The target is the GST C-terminal domain-containing protein from Oscillatoriales, and the binder is a 65-residue minibinder.

Target sequence: MISFYQRLQKIKEKPGLYIGYPSVSDLFIFLCGYRRACQDMGLTLSDEELQFHEFQPWLQKRFRLSTSASWAKIILLYSSDENHAFQMFFELLEEFLKSRSQIDKIGEKLEEKQIVQTSFS

Starting binder sequence: EERYRRAYAELREKVKGMSPSEVRRLYRQAFRAFKGDGEDMTPEQEDQYIMLSVLAYAIAVILDQ

A model of the two together, with the target as the first chain:
Amino acid sequence: MISFYQRLQKIKEKPGLYIGYPSVSDLFIFLCGYRRACQDMGLTLSDEELQFHEFQPWLQKRFRLSTSASWAKIILLYSSDENHAFQMFFELLEEFLKSRSQIDKIGEKLEEKQIVQTSFS
Amino acid sequence: EERYRRAYAELREKVKGMSPSEVRRLYRQAFRAFKGDGEDMTPEQEDQYIMLSVLAYAIAVILDQ
């Protein structure tokens, strides 16, 4: 099986094959169903799936929301329709992943700096 | 919770022999019958969701190849 983000990319390119229409609400239901099936079969979550769980609180912080609404409902709130929200999800996903990568690079650089300093001290 | 897991396993076995087009067709039928949004589901919506979950997994497995 391909990775979680690779599957999302395939859905973005050909939503008809996975969910029928480019709809953010349909995407949410599909992903929740897939996840539910994996849990019920006792499959462990991949690192990408674990990272994607952080998308919900990240999105709430990005829009300064304290609602219990799902990321699908939040994105739909700021979009003209389900199709625009579907496209916006992928734009926001890219923003999320970029911010995650920047945090990882900063952490790795700080750790390398501490190790070098300890070695020379 | 055990009856849910057993119903899930039975449905998973049923769909294993289906073609990709049949799985997609059944998913769309099940999805059109489902009247929820995946949040705060009623018991009736949970029953419908079992079918969606199995078919969502089957679609992913089939199309990831």

Every structure and every binding effect described here was computed by a model; none was measured in a laboratory.

## Mutant 1: Y4V and E46I

Y4V together with E46I in the binder, when compared with the running best (at this point the starting design), produced far looser predicted binding. Neither mutation was kept. Binder Y4, in helix 1, had rested against target R36, and binder E46, in helix 3, had formed a salt bridge with the same arginine. The model gave no trustworthy placement for V4 or I46. A likely factor is charge: isoleucine cannot pair with R36 as glutamate does.

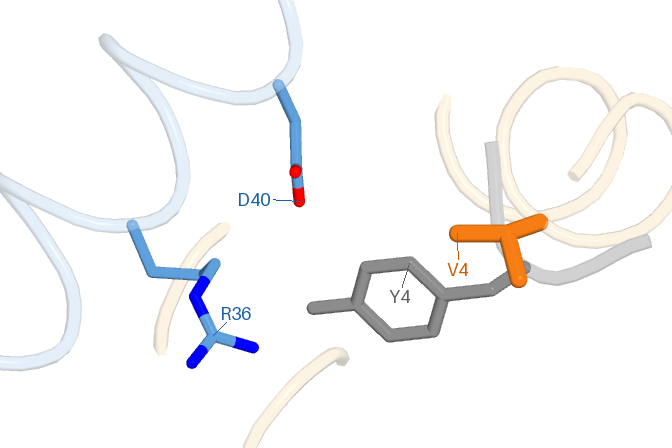
Close-up of Y4V, with the old side chain in gray, the new one in orange, and target residues R36 and D40 in blue. Each close-up shows one of several predicted models, with close polar atoms joined by dashes; the text follows the consensus of the predictions, so the two can differ.

## Mutant 2: G38P

Now, when it came to G38P, predicted binding to the target got far better, and the mutation was carried forward. Position 38 lies in the loop between binder helices 2 and 3. G38 had made only marginal contact with target I29, whereas P38 lay against F28, I29 and C32. With a single mutation, the credit is clear. Proline probably helped by offering an apolar surface where glycine has no side chain.

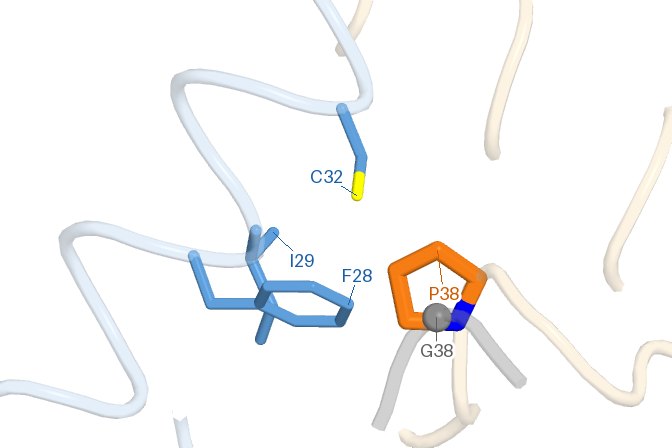
Close-up of G38P beside target residues F28, I29 and C32.

## Mutant 3: L63K and D64H

The L63K and D64H variant — drop; predicted to bind the target far worse. Both positions sit in the loop after binder helix 3. L63 had nestled among target R7, K10, I11 and Y18, with its backbone hydrogen-bonded to K10; K63 kept only a glancing touch on M1. D64 had touched I2 and formed a salt bridge with R7, and H64 held no lasting contact. One plausible reason is that lysine brought positive charge to a patch already containing R7 and K10. The running best stayed as it was.

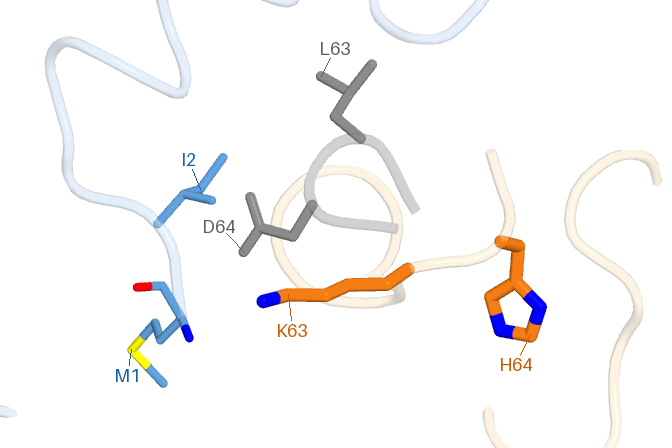
Close-up of L63K and D64H near target residues M1 and I2, with the old binder laid onto the new pose.

## Mutant 4: E46I and I62T

Swapped into the running best, the E46I and I62T change strongly impaired predicted binding to the target, so it was set aside. E46 had again been paired with target R36 through a salt bridge, while I62, also in binder helix 3, had only brushed Y18. Neither replacement could be placed with confidence. Losing the negative charge opposite R36 may explain much of the drop, though the two mutations were not separated.

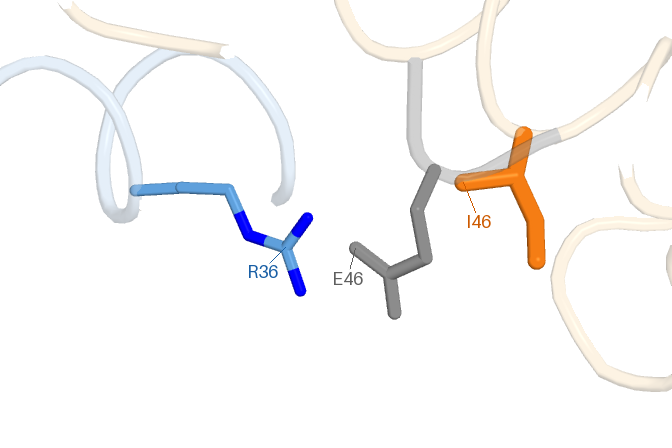
Close-up of E46I beside target residue R36.

## Mutant 5: Y8M and Q65Y

Y8M with Q65Y in the binder, when compared with the running best, produced looser predicted binding, and neither was carried forward. Y8, in helix 1, had lain against target A37 and D40 and hydrogen-bonded to D40. M8 still touched both residues but lost the hydrogen bond. Near the end of the chain, Q65 had made slight contact with K10, and Y65 made none that lasted. The loss of an aromatic ring at position 8 is a possible reason.

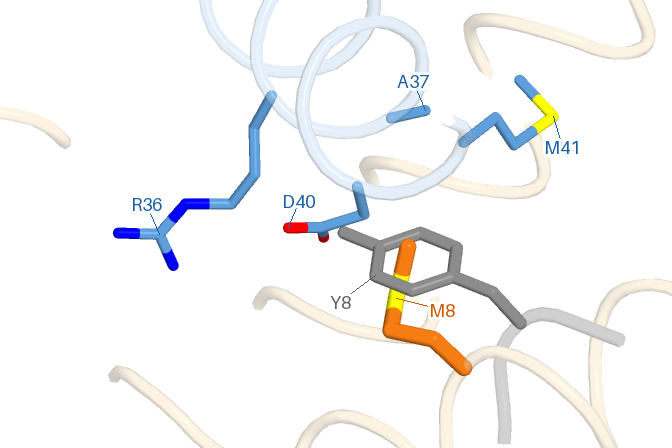
Close-up of Y8M beside target residues R36, A37, D40 and M41.

## Mutant 6: F31Q and I59P

Now, when it came to F31Q and I59P, predicted binding to the target got far worse, and the running best was retained. F31, in binder helix 2, had covered target D26 and I29. I59, in helix 3, had sat against Y18 and F30. The model found no dependable position for Q31 or P59. Glutamine's polarity probably suits the surface of I29 less well than phenylalanine's apolar ring, but I59P may have mattered as much.

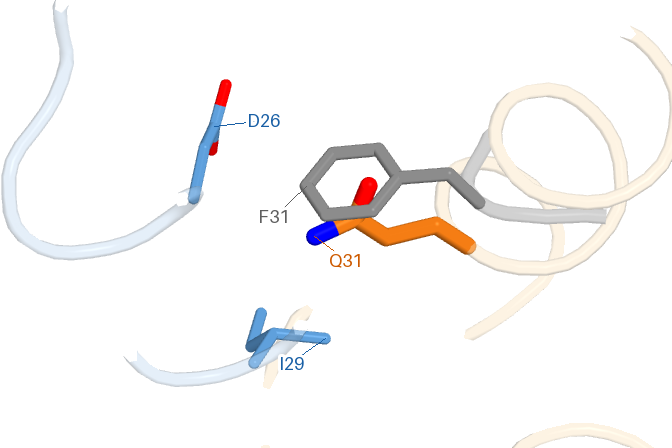
Close-up of F31Q near target residues D26 and I29, with the variant laid onto the earlier design's pose.

## Mutant 7: F31N and I59Y

The F31N and I59Y variant — drop; predicted to bind the target worse. N31 gave up the packing against target D26 and I29 for a hydrogen bond to D26. Y59 stayed against Y18 and gained a hydrogen bond to the backbone of L17, but left F30. The likely lesson is that new polar contacts did not repay the lost apolar ones. Both mutations were discarded.

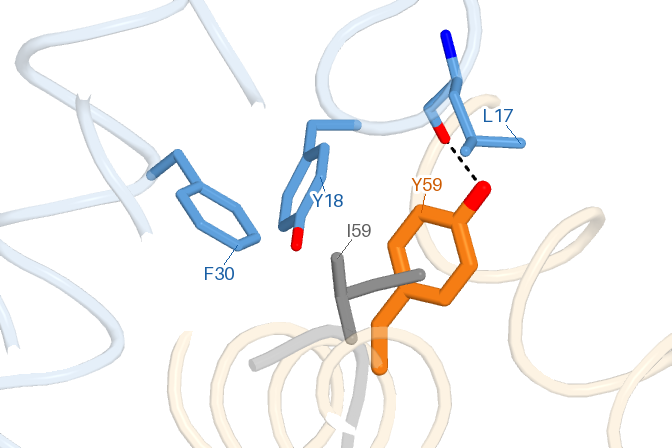
Close-up of I59Y beside target residues L17, Y18 and F30.

## Mutant 8: Y49F and A60F

Swapped into the running best, the Y49F and A60F change boosted predicted binding to the target, and both mutations were carried forward. In binder helix 3, F49 lost the tyrosine's hydrogen bond to the backbone of target C32 and G33 but still covered C32, G33 and R36. A60 had touched only R7 and Y34; F60 reached F4, R7, L8, I11, F30, L31 and Y34, and its own backbone hydrogen-bonded to R7. The larger apolar side chain at 60 is the likelier source of the gain, though the pair was tested together.

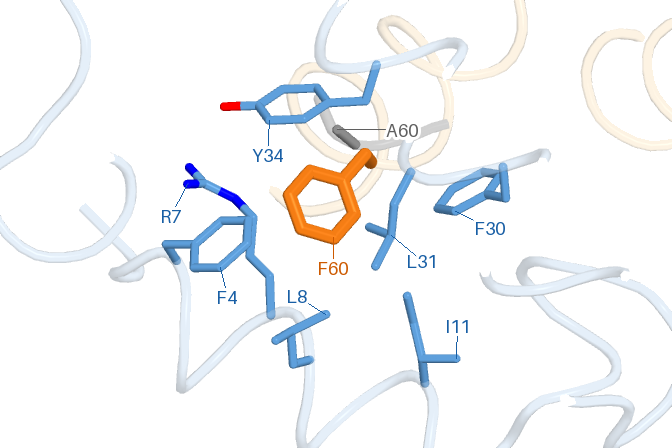
Close-up of A60F among target residues F4, R7, L8, I11, F30, L31 and Y34.

## Mutant 9: V54A and D64P

V54A plus D64P in the binder, when compared with the running best, produced tighter predicted binding, and both became part of the running best. Position 54, in helix 3, had no lasting target contact before or after. D64 had touched target K10 and Y18 and hydrogen-bonded to Y18, all of which P64 lost. Elsewhere, binder E46 and I50 gained packing against R36, and Q65 reached I2. The contacts at the mutated positions do not explain the improvement.

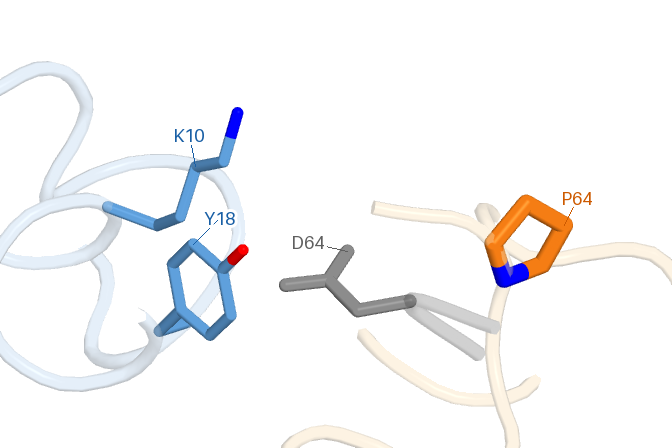
Close-up of D64P near target residues K10 and Y18.

## Mutant 10: F49W and Y57N

Now, when it came to F49W and Y57N, predicted binding to the target got far worse, and the running best stood. W49 kept the phenylalanine's contacts with target C32, G33 and R36. Y57, also in binder helix 3, had spanned Y34, A37, C38, M41 and L43; N57 kept only Y34 and A37. The smaller, non-aromatic asparagine probably left much of that surface uncovered, although W49 cannot be cleared of blame.

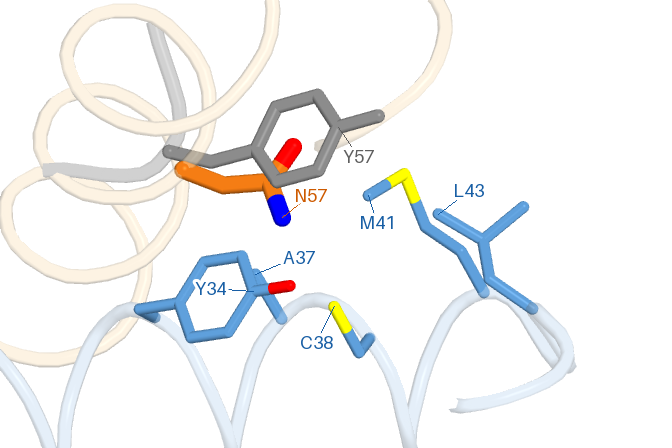
Close-up of Y57N beside target residues Y34, A37, C38, M41 and L43.

## Mutant 11: Y57I and F60W

The Y57I and F60W variant — drop; predicted to bind the target far worse. I57, like asparagine before it, touched only target Y34 and A37. W60 held on to F4, R7, F30, L31 and Y34 and the backbone hydrogen bond to R7, but lost L8 and I11. Isoleucine is apolar yet lacks tyrosine's ring, which may be why it covered less. Neither mutation was kept, and their shares cannot be divided.

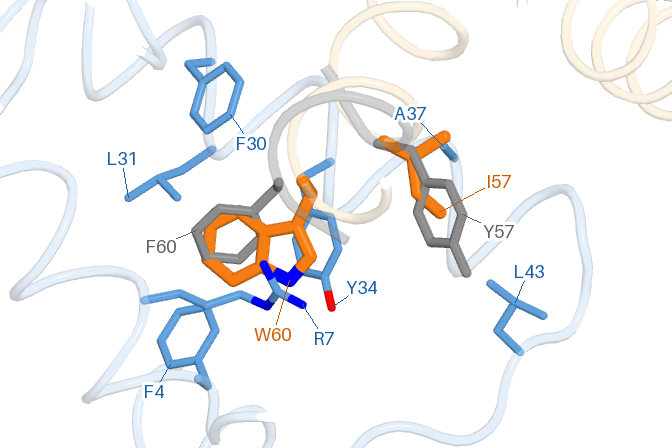
Close-up of Y57I and F60W among target residues F4, R7, F30, L31, Y34, A37 and L43.

## Mutant 12: Y27D and F60H

Swapped into the running best, the Y27D and F60H change strongly impaired predicted binding to the target, and it was not adopted. Y27, in binder helix 2, had rested against target F30, while F60 had filled its broad pocket around F4, L8, I11 and L31. The model could not settle D27 or H60 reliably. A charged aspartate is a poor match for the aromatic F30, which offers one likely reason.

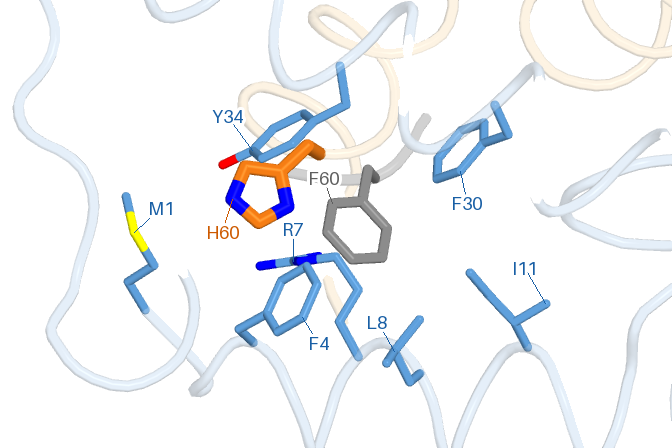
Close-up of F60H near target residues F4, R7, L8, I11, F30 and Y34.

## Mutant 13: S53H and I59N

S53H with I59N in the binder, when compared with the running best, produced far looser predicted binding, so both were dropped. In binder helix 3, the small S53 had sat against target G33 and R36 and hydrogen-bonded to the backbone of G33. I59 had again covered Y18 and F30. Neither new side chain had a believable placement. Polar asparagine was probably ill-suited to the apolar contact I59 made with F30.

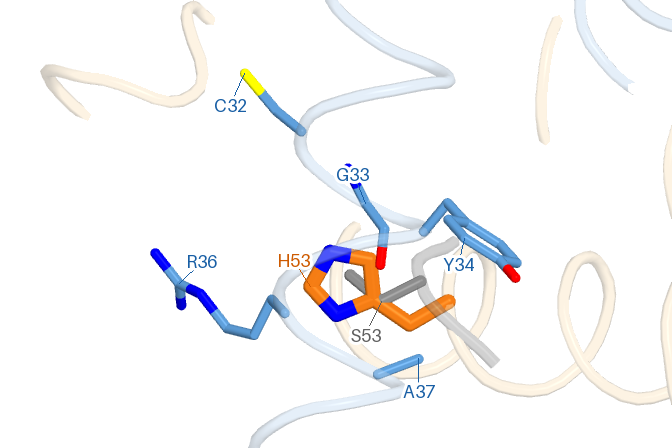
Close-up of S53H beside target residues C32, G33, Y34 and R36.

## Mutant 14: Y4R and F31L

Now, when it came to Y4R and F31L, predicted binding to the target stayed about where it was, and the running best was left unchanged. Y4 had been touching target D40; R4 kept that contact and added a salt bridge to it. L31 covered D26 and I29 just as F31 had. Leucine, also apolar, seems an adequate stand-in here, though one mutation could have masked the other.

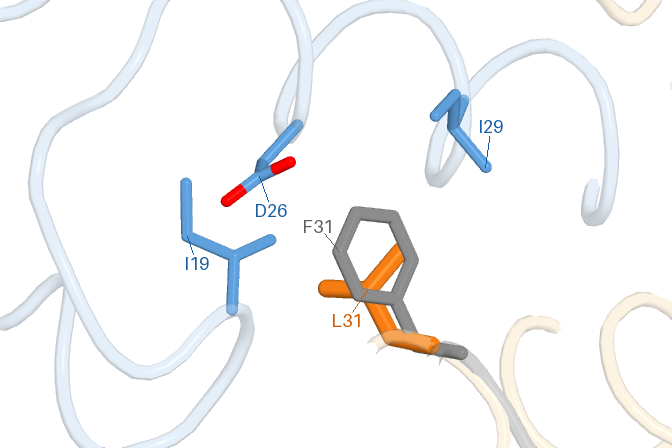
Close-up of F31L beside target residues I19, D26 and I29.

## Mutant 15: Y57F and F60Y

The Y57F and F60Y variant — drop; predicted to bind the target worse. F57 kept every one of tyrosine's contacts, with target Y34, A37, C38, M41 and L43. Y60 retained F4, R7, F30 and Y34 but lost L8, I11 and L31. The added polar hydroxyl at 60 may fit this largely apolar pocket less well. The running best was kept.

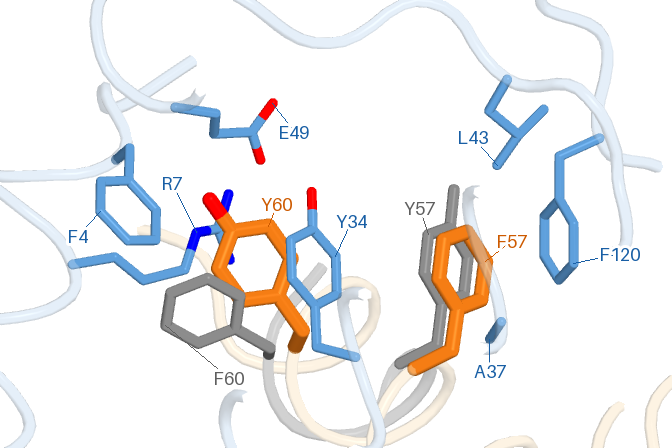
Close-up of Y57F and F60Y near target residues F4, R7, Y34, A37 and L43.

## Mutant 16: Y8F and R12F

Swapped into the running best, the Y8F and R12F change boosted predicted binding to the target, and both mutations were carried forward. F8 lost the hydrogen bond to target D40 but still lay against A37, D40 and M41. R12, one helical turn further along binder helix 1, had hardly met M41; F12 rested squarely against it. The added apolar contact with M41 is a plausible reason, though the pair was not separated.

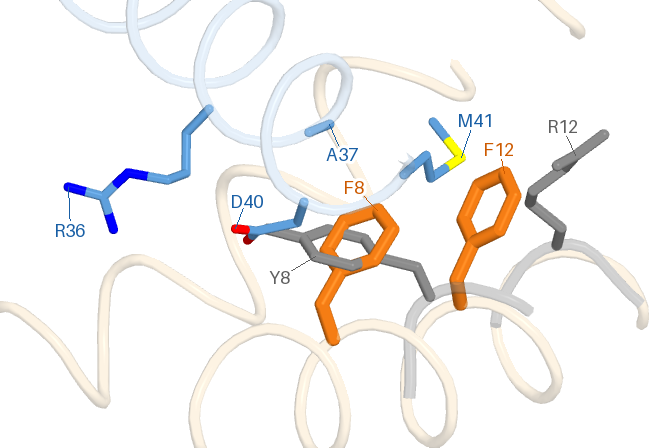
Close-up of Y8F and R12F beside target residues R36, A37, D40 and M41.

## The final design

The last running best was the overall best, and it was predicted to bind far better than the starting design. It carried Y8F, R12F, G38P, Y49F, V54A, A60F and D64P.

Final binder sequence: EERYRRAFAELFEKVKGMSPSEVRRLYRQAFRAFKGDPEDMTPEQEDQFIMLSALAYAIFVILPQ

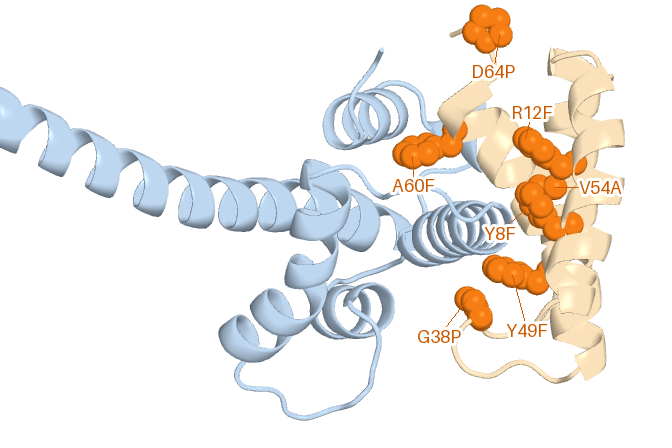
The whole final complex, with the target in pale blue, the binder in pale orange, and the side chains that differ from the start as orange spheres.

## What this target wants from a binder

The predictions favored a largely apolar, aromatic face on binder helix 3. Position 60 did best with phenylalanine, set among target F4, L8, I11, F30 and L31; tryptophan, tyrosine and histidine there all came in losing pairs. Position 57 favored tyrosine, and position 59 favored isoleucine against Y18 and F30. At 49, phenylalanine was part of a gain and tryptophan part of a loss.

Around this core, the clearest single result was proline at 38, against F28, I29 and C32. Position 31 appeared to want an apolar side chain, phenylalanine or leucine, rather than glutamine or asparagine. Helix 1 seemed to favor phenylalanine at 8 and 12, near M41. Glutamate at 46 is worth keeping opposite R36, since both pairs that removed it fared far worse.

The predictions advise against polar replacements at 31 and 59, and against lysine at 63, near R7 and K10. Most of these mutations were tested in pairs, so only G38P stands on its own evidence.